Mutating a nanobody against glutaredoxin

The target was glutaredoxin: MSQVVVYSSDWCPYCMRAKALLEKKGVAFEEIKVDGKPQVRAEMAQKAGRTSVPQIWIGAKHIGGCDDLFALERAGKLDALLLV

The starting nanobody, numbered sequentially along its chain, was: EVQLVESGGGLVQAGGSLRLSCAASGFTDEIILTDWYRQAPGKQRVVVASISSKGSTAYSNSVKGRFTISRDNAKNTVYLQMNSLKPEDTAVYYCAAITPYSRGSLSDYYWGQGTQVTVSS

In silico complex, binder last:
Amino acid sequence: MSQVVVYSSDWCPYCMRAKALLEKKGVAFEEIKVDGKPQVRAEMAQKAGRTSVPQIWIGAKHIGGCDDLFALERAGKLDALLLV
Amino acid sequence: EVQLVESGGGLVQAGGSLRLSCAASGFTDEIILTDWYRQAPGKQRVVVASISSKGSTAYSNSVKGRFTISRDNAKNTVYLQMNSLKPEDTAVYYCAAITPYSRGSLSDYYWGQGTQVTVSS
Repeated sequence: MSQVVVYSSDWCPYCMRAKALLEKKGVAFEEIKVDGKPQVRAEMAQKAGRTSVPQIWIGAKHIGGCDDLFALERAGKLDALLLV
Repeated sequence: EVQLVESGGGLVQAGGSLRLSCAASGFTDEIILTDWYRQAPGKQRVVVASISSKGSTAYSNSVKGRFTISRDNAKNTVYLQMNSLKPEDTAVYYCAAITPYSRGSLSDYYWGQGTQVTVSS
């Protein structure tokens, strides 16, 4: 069973887009806000290799950001990742 | 044919209110997010409010507390209620919609034509 984690911030249009797609899929996800939390943002950057939000994991797999999530959906690959 | 149509713009004095509408038609895929953008003269187009198909909302700091985004699923319409308007709110307001299945560019937005809002002092 795959756990979905999204690092995000409060005013973030790309974060809203990513969350909207996950909401459409009906999956629960953990949202980790980085606003005002430099340790949390550093943790994200270390794990993702990127400093921008959103950053998304499905289980142990780092998906990337909003564009990467939508690319998986357009390729027909997102549903299978969410079910694992 | 896919179409977004904005309405409700106009001229209003500072402190006044306007309600913008964004009517969607012709979409075969679900709209999962609708945004309101605005573009002031000589400035970049920027997002000011968002609403998801599940009702989640977000606002820019410049409009938070003054603007309210809402949706009417029966009419396939998203609204932007703009209260306490200021001259700096003067812009062309665009609605934009995202579906998960659109082809082409990274952000596969569908855009309306825009509606002018002018706030006089």

All structures and binding outcomes here were predicted by computation, and none was measured.

The first step put threonine in place of the nanobody's Ser52 and leucine in place of Ile98. Ser52, in CDR2, had hydrogen bonded to the target's Glu23, while Ile98, in CDR3, had rested against its Arg17 and Phe70. The result was a predicted gain, and this design became the reference, the base for further mutations. Leu98 kept the same partners, and Thr52 kept the hydrogen bond while also packing against target Ala20 and Glu23. Threonine's extra methyl group plausibly improved the fit, though either mutation could have contributed.

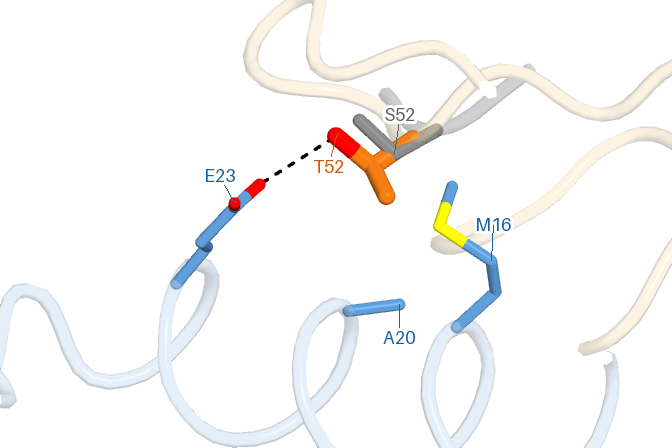
Threonine in place of Ser52 near target Met16, Ala20 and Glu23, with the old side chain gray, the new one orange and target residues blue. These views use one predicted model apiece and draw its polar contacts as dashes; a bond that most other predictions lack is treated as absent in the text.

Next, in CDR3, came arginine in place of Tyr101 and aspartate in place of Tyr109. These tyrosines had leaned on and hydrogen bonded to target Glu73 and Arg17, respectively. Predicted binding was about the same, so the reference stood. Arg101 only grazed target Arg74, but Asp109 formed a salt bridge with Arg17, which also gained a hydrogen bond from the backbone of binder Ser105. The new polar contacts may have offset those lost.

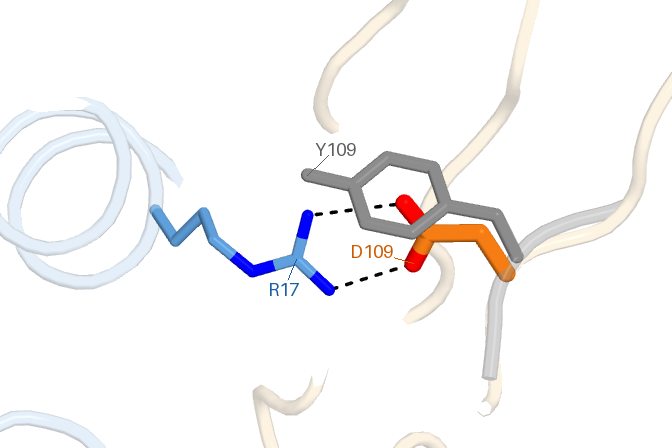
Aspartate in place of Tyr109, beside target Arg17.

The third step tried tryptophan in place of Glu30 in CDR1 and tyrosine in place of Ala58 in CDR2. Glu30 had formed a salt bridge with target Lys24, and Ala58 had touched target Trp11 and Met16. The prediction hardly moved, and neither mutation was kept. Trp30 found no lasting partner, while Tyr58 added target Lys19. Contacts shifted elsewhere too, with binder Pro100 leaving target Lys24 for Phe70 and Arg74, so gains and losses may have cancelled.

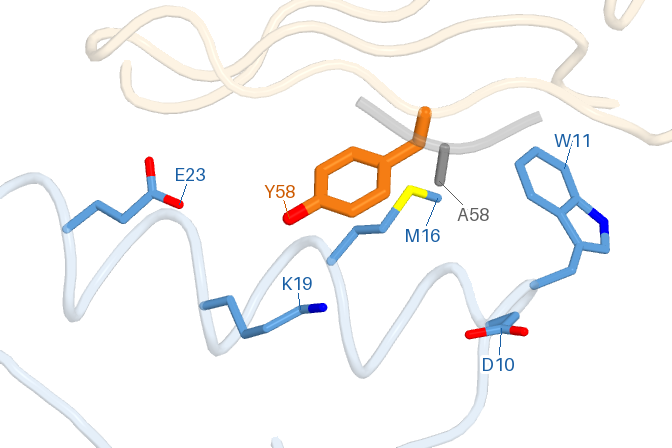
Tyrosine in place of Ala58, with target Trp11, Met16 and Lys19.

Then came tyrosine in place of Ile32 and aspartate in place of Ser107. Ile32, in CDR1, had nestled among target Ala20, Leu21, Lys24 and Phe70, whereas Ser107, in CDR3, had no regular partner. The predicted loss was large, and the nanobody could not be placed reliably. A bulky ring with a polar tip may fit this mostly nonpolar patch poorly, although the added charge could also have mattered.

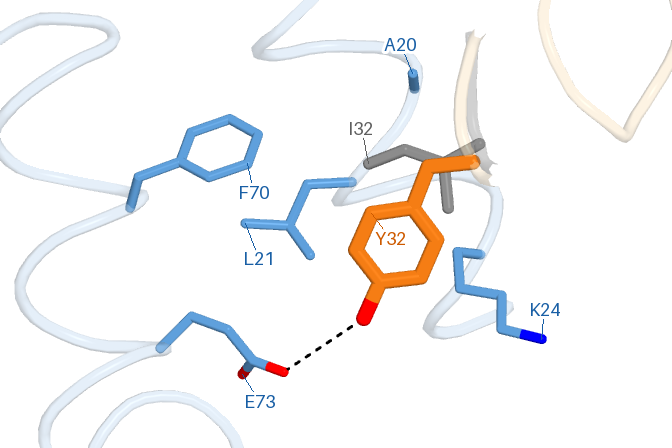
Tyrosine in place of Ile32, among target Ala20, Leu21, Lys24 and Phe70.

Step five put valine in place of Leu33 and arginine in place of the unengaged Ser107. Leu33, in CDR1, had lain against Met16, Arg17 and Ala20 on a target helix. A large predicted loss followed, with no dependable model of the complex. Valine is shorter and branches closer to the backbone, so it may have fallen short of the helix.

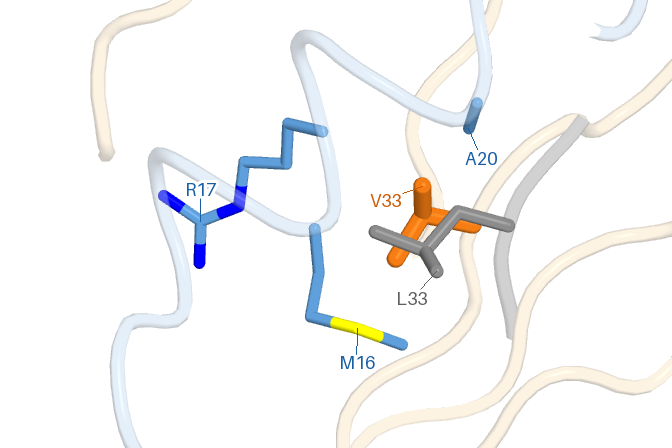
Valine in place of Leu33, facing target Met16, Arg17 and Ala20.

The next step used methionine in place of Leu33, at that same helix contact, and lysine in place of Thr57, a CDR2 residue that had just brushed target Met16. The pair brought a large predicted loss and left the binding arrangement uncertain. Methionine is also hydrophobic, so leucine's particular shape may matter, unless the lysine was responsible.

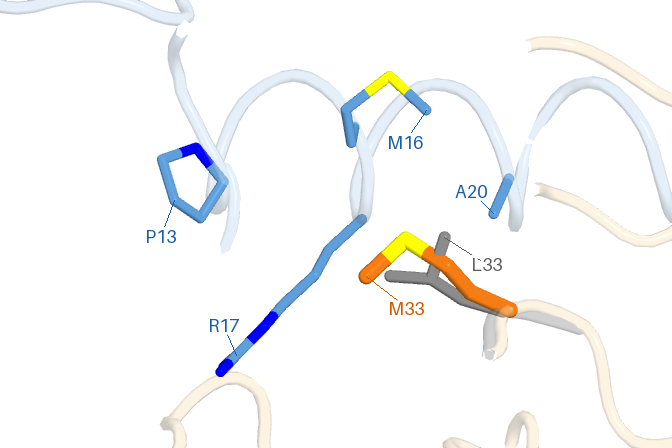
Methionine in place of Leu33, with target Pro13, Met16, Arg17 and Ala20.

Step seven paired serine in place of Asp29 with aspartate in place of Thr52. Asp29, in CDR1, had made no persistent contact, while Thr52 had engaged target Ala20 and Glu23. Predicted binding fell sharply, and no trustworthy complex emerged. A likely cause was repulsion, since a carboxylate now replaced the hydroxyl that had bonded to the negatively charged Glu23.

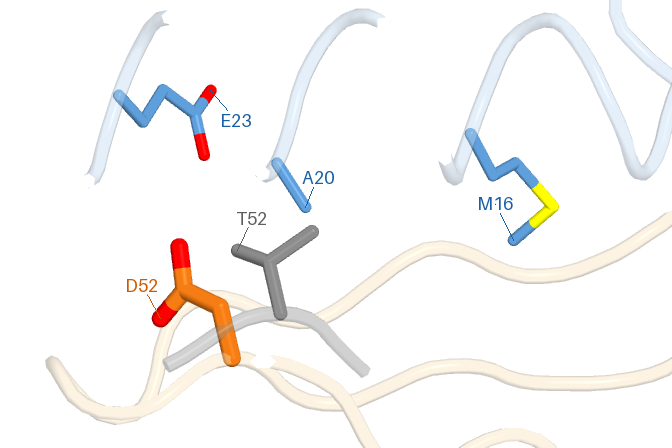
Aspartate in place of Thr52, near target Met16, Ala20 and Glu23.

Two CDR2 mutations followed, glycine in place of Thr52 and asparagine in place of Ala58. The threonine had met target Ala20 and Glu23, and the alanine Trp11 and Met16. This was a large predicted loss. Gly52 scarcely reached Glu23, and Asn58 held no stable contact. Glycine offers neither hydroxyl nor methyl and can loosen a loop, which may explain why both positions came away.

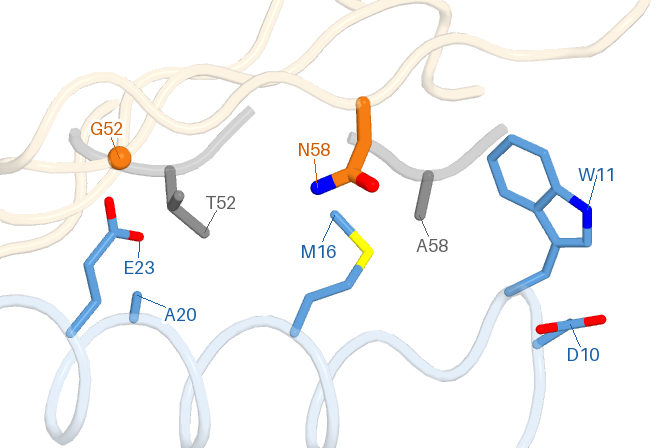
Glycine in place of Thr52 and asparagine in place of Ala58, with target Trp11, Met16, Ala20 and Glu23.

Step nine combined valine in place of Leu33 with aspartate in place of Lys54. Leu33 had covered target Met16, Arg17 and Ala20, and Lys54, in CDR2, had lain against target Glu23. The predicted loss was severe, with no credible placement. Asp54 might repel Glu23, but valine had now fared badly alongside two different mutations, which cast suspicion on it.

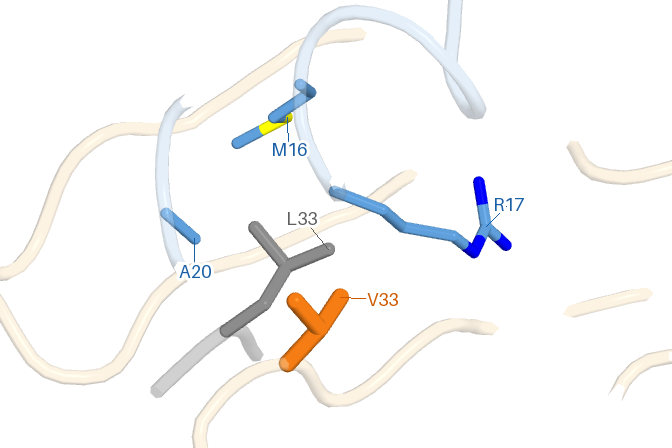
Valine in place of Leu33, alongside target Met16, Arg17 and Ala20.

Next were tryptophan in place of Leu33, against the same helix, and arginine in place of Tyr101, the partner of target Glu73. The outcome was a large predicted loss, and the complex was left unresolved. Because Arg101 had been tolerated in step two, the likelier cause was the tryptophan, probably too bulky for the space leucine filled.

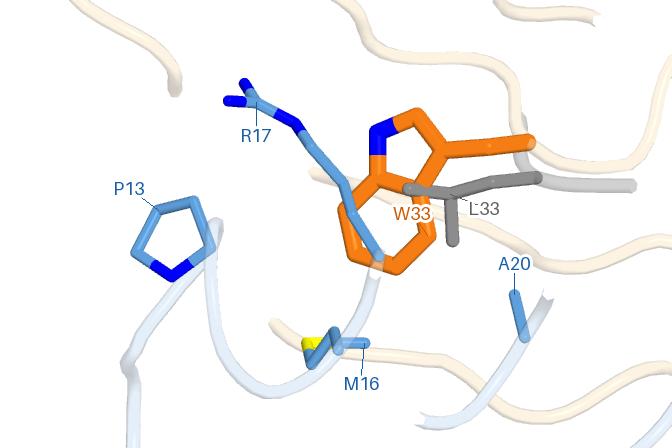
Tryptophan in place of Leu33, with target Pro13, Met16, Arg17 and Ala20.

Step eleven altered CDR3, with glutamate in place of Arg103, which had no consistent contact, and glycine in place of Tyr109, which had held target Arg17. Predicted binding was essentially unchanged, and the reference stayed. Glu103 skimmed target Arg74, and Gly109 had no lasting contact. Either the tyrosine was dispensable, or a more favorable charge near Arg74 made up for its removal.

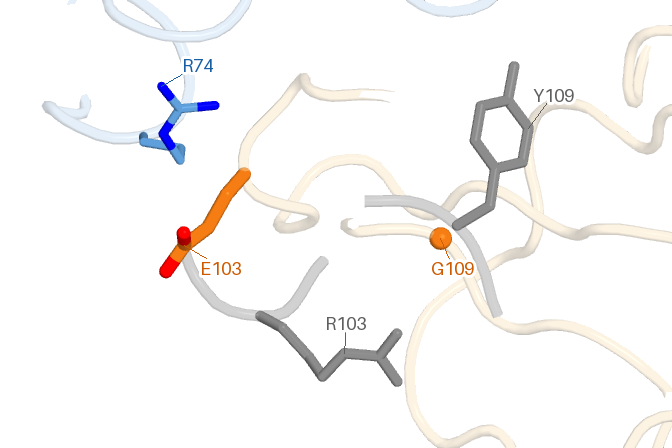
Glutamate in place of Arg103 and glycine in place of Tyr109, with target Arg74 and the old binder overlaid on the new pose.

The twelfth step brought phenylalanine in place of Ile32, at the patch around target Leu21 and Phe70, and histidine in place of Ser56, a CDR2 residue hydrogen bonded to target Glu23. The prediction showed a large loss and no reliable binding geometry. As with tyrosine, a ring at position 32 may have crowded the patch, though losing the serine hydroxyl could also have hurt.

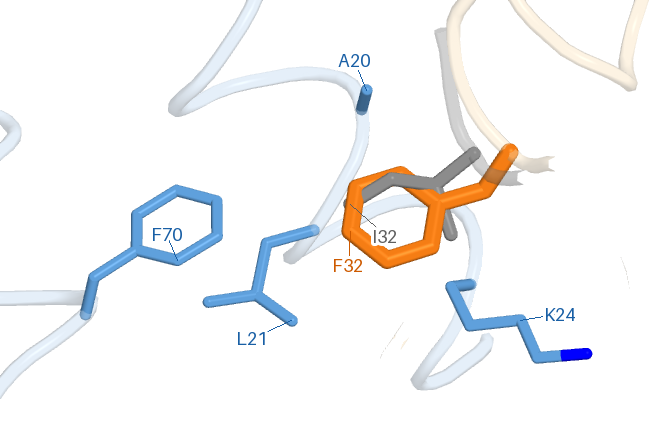
Phenylalanine in place of Ile32, among target Ala20, Leu21, Lys24 and Phe70.

After that came glutamate in place of Thr52 and lysine in place of Tyr101, whose hydroxyl-bearing side chains had met target Glu23 and Glu73, respectively. A steep predicted loss resulted, with the nanobody's position too uncertain to read contacts. This echoed the aspartate result and suggested that an acid is unwelcome beside Glu23, although the lysine's share was unknown.

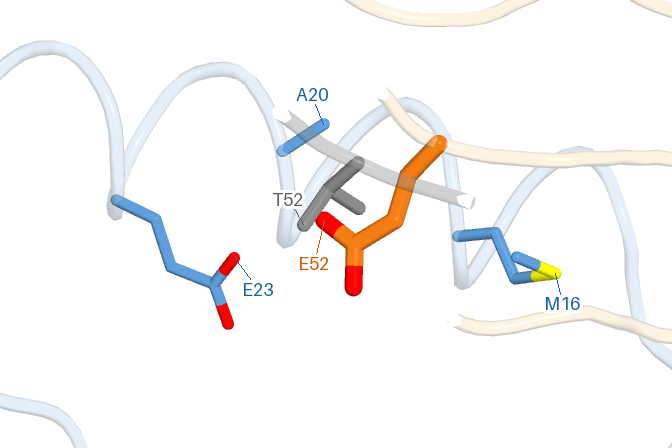
Glutamate in place of Thr52, near target Met16, Ala20 and Glu23.

Step fourteen put leucine in place of Ile32, which had touched target Ala20, Leu21, Lys24 and Phe70, and asparagine in place of Ala58, which had touched target Trp11 and Met16. A loss was predicted. Leu32 no longer reached Ala20 but kept the rest, and Asn58 retained both neighbors. The cost may have come from the shifted branch at position 32 or from a polar amide on a greasy surface.

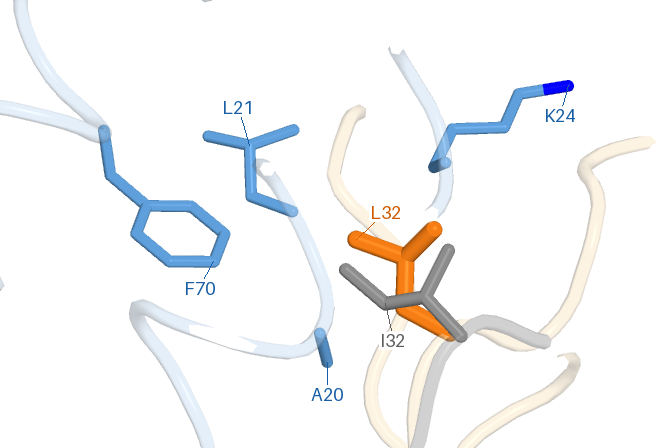
Leucine in place of Ile32, with target Ala20, Leu21, Lys24 and Phe70.

The following step set serine in place of Thr52 and arginine in place of Lys54, both neighbors of target Glu23. Together they gave a predicted loss. Ser52 kept the hydrogen bond but gave up the packing against target Ala20 and Glu23. Arg54 bonded to the backbone of Glu23, and the backbone of binder Ser102 to target Arg74. That these additions did not suffice suggested, without proving, that threonine's methyl group mattered.

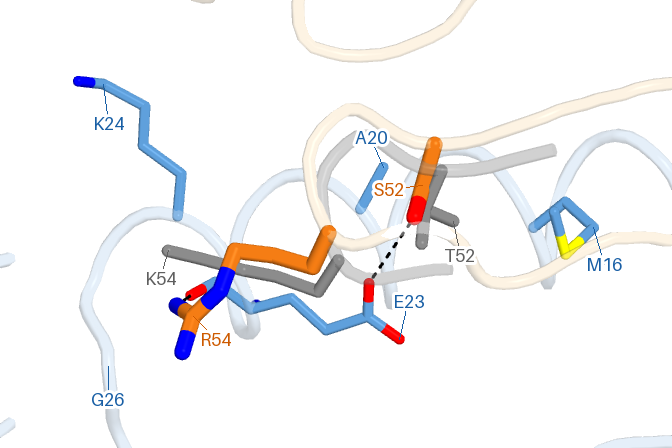
Serine in place of Thr52 and arginine in place of Lys54, near target Ala20, Glu23 and Lys24.

Step sixteen tried asparagine in place of Pro100 and tyrosine in place of Leu106. These CDR3 residues had rested on target Lys24 and Asp67, respectively. There was a large predicted loss, without a convincing bound structure. Proline may have held the loop in shape, or the tyrosine may have lacked room, but no contacts were available to decide.

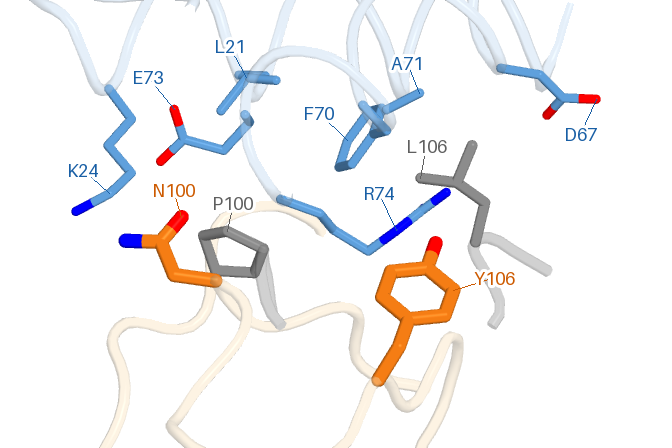
Asparagine in place of Pro100 and tyrosine in place of Leu106, overlaid on the earlier design's pose, with target Lys24, Asp67 and Phe70.

Then, in CDR2, came leucine in place of Ser50 and histidine in place of Tyr59. Ser50 had touched target Met16, and Tyr59 had only glanced off target Trp11. The predicted gain was large, and this design became the reference. Leu50 spanned target Trp11, Pro13 and Met16, while His59 remained marginal. Covering that hydrophobic surface with leucine was the most apparent explanation, though the two mutations were not tested separately.

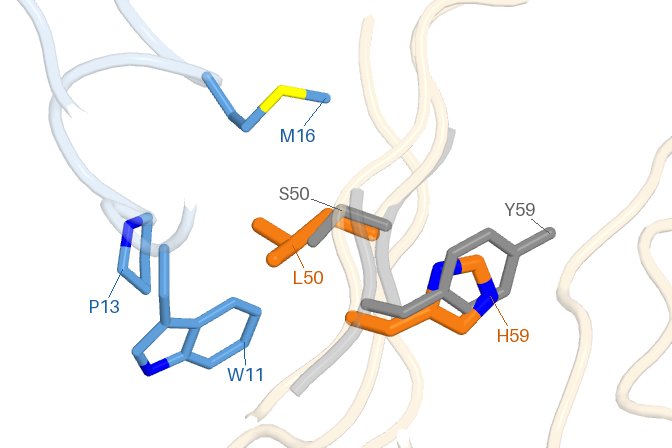
Leucine in place of Ser50 and histidine in place of Tyr59, with target Trp11, Pro13 and Met16.

Step eighteen put tyrosine back in place of His59, at the edge of target Trp11, and alanine in place of Tyr109, the partner of target Arg17. This produced a predicted loss, so neither was kept. Tyr59 made only faint contact with Trp11, and Ala109 let go of Arg17. That lost contact may have mattered, but glycine there had been tolerated alongside Glu103, so His59 may have contributed more than its contacts showed.

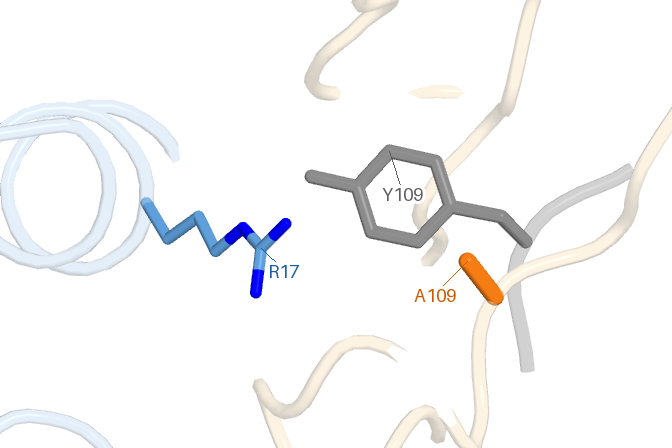
Alanine in place of Tyr109, beside target Arg17.

The best design carried Leu50, Thr52, His59 and Leu98, and showed a large predicted gain over the start, with a confidently modelled interface.

Its sequence was: EVQLVESGGGLVQAGGSLRLSCAASGFTDEIILTDWYRQAPGKQRVVVALITSKGSTAHSNSVKGRFTISRDNAKNTVYLQMNSLKPEDTAVYYCAALTPYSRGSLSDYYWGQGTQVTVSS

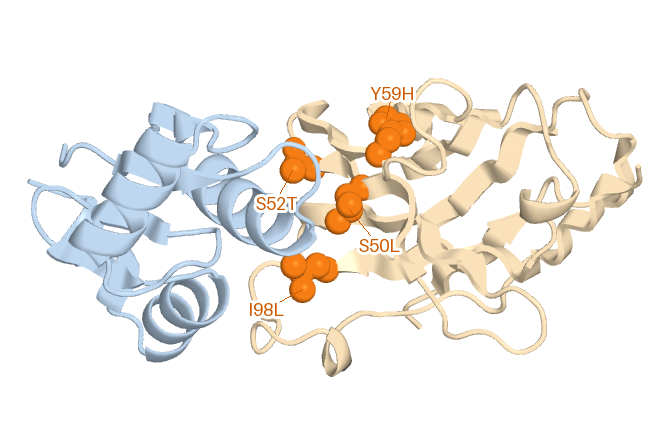
The whole final complex, with the target pale blue, the binder pale orange and side chains that differ from the start as orange spheres.

Taken together, the predictions favored closely fitted aliphatic side chains on the binder: Ile32 against target Ala20, Leu21, Lys24 and Phe70, Leu33 along Met16, Arg17 and Ala20, Leu50 over Trp11, Pro13 and Met16, and Leu98 against Arg17 and Phe70. Around target Glu23, they favored small hydrogen bond donors, the binder's Thr52 and Ser56, with Lys54 nearby. Binder positions 30, 101 and 109 tolerated change in some combinations.

With the caution that every mutation came paired with another, the predictions argued against aromatic rings at binder positions 32 and 33, even conservative swaps at either, acids at 52 or 54, glycine at 52, asparagine at 58, and replacing Pro100 and Leu106 together.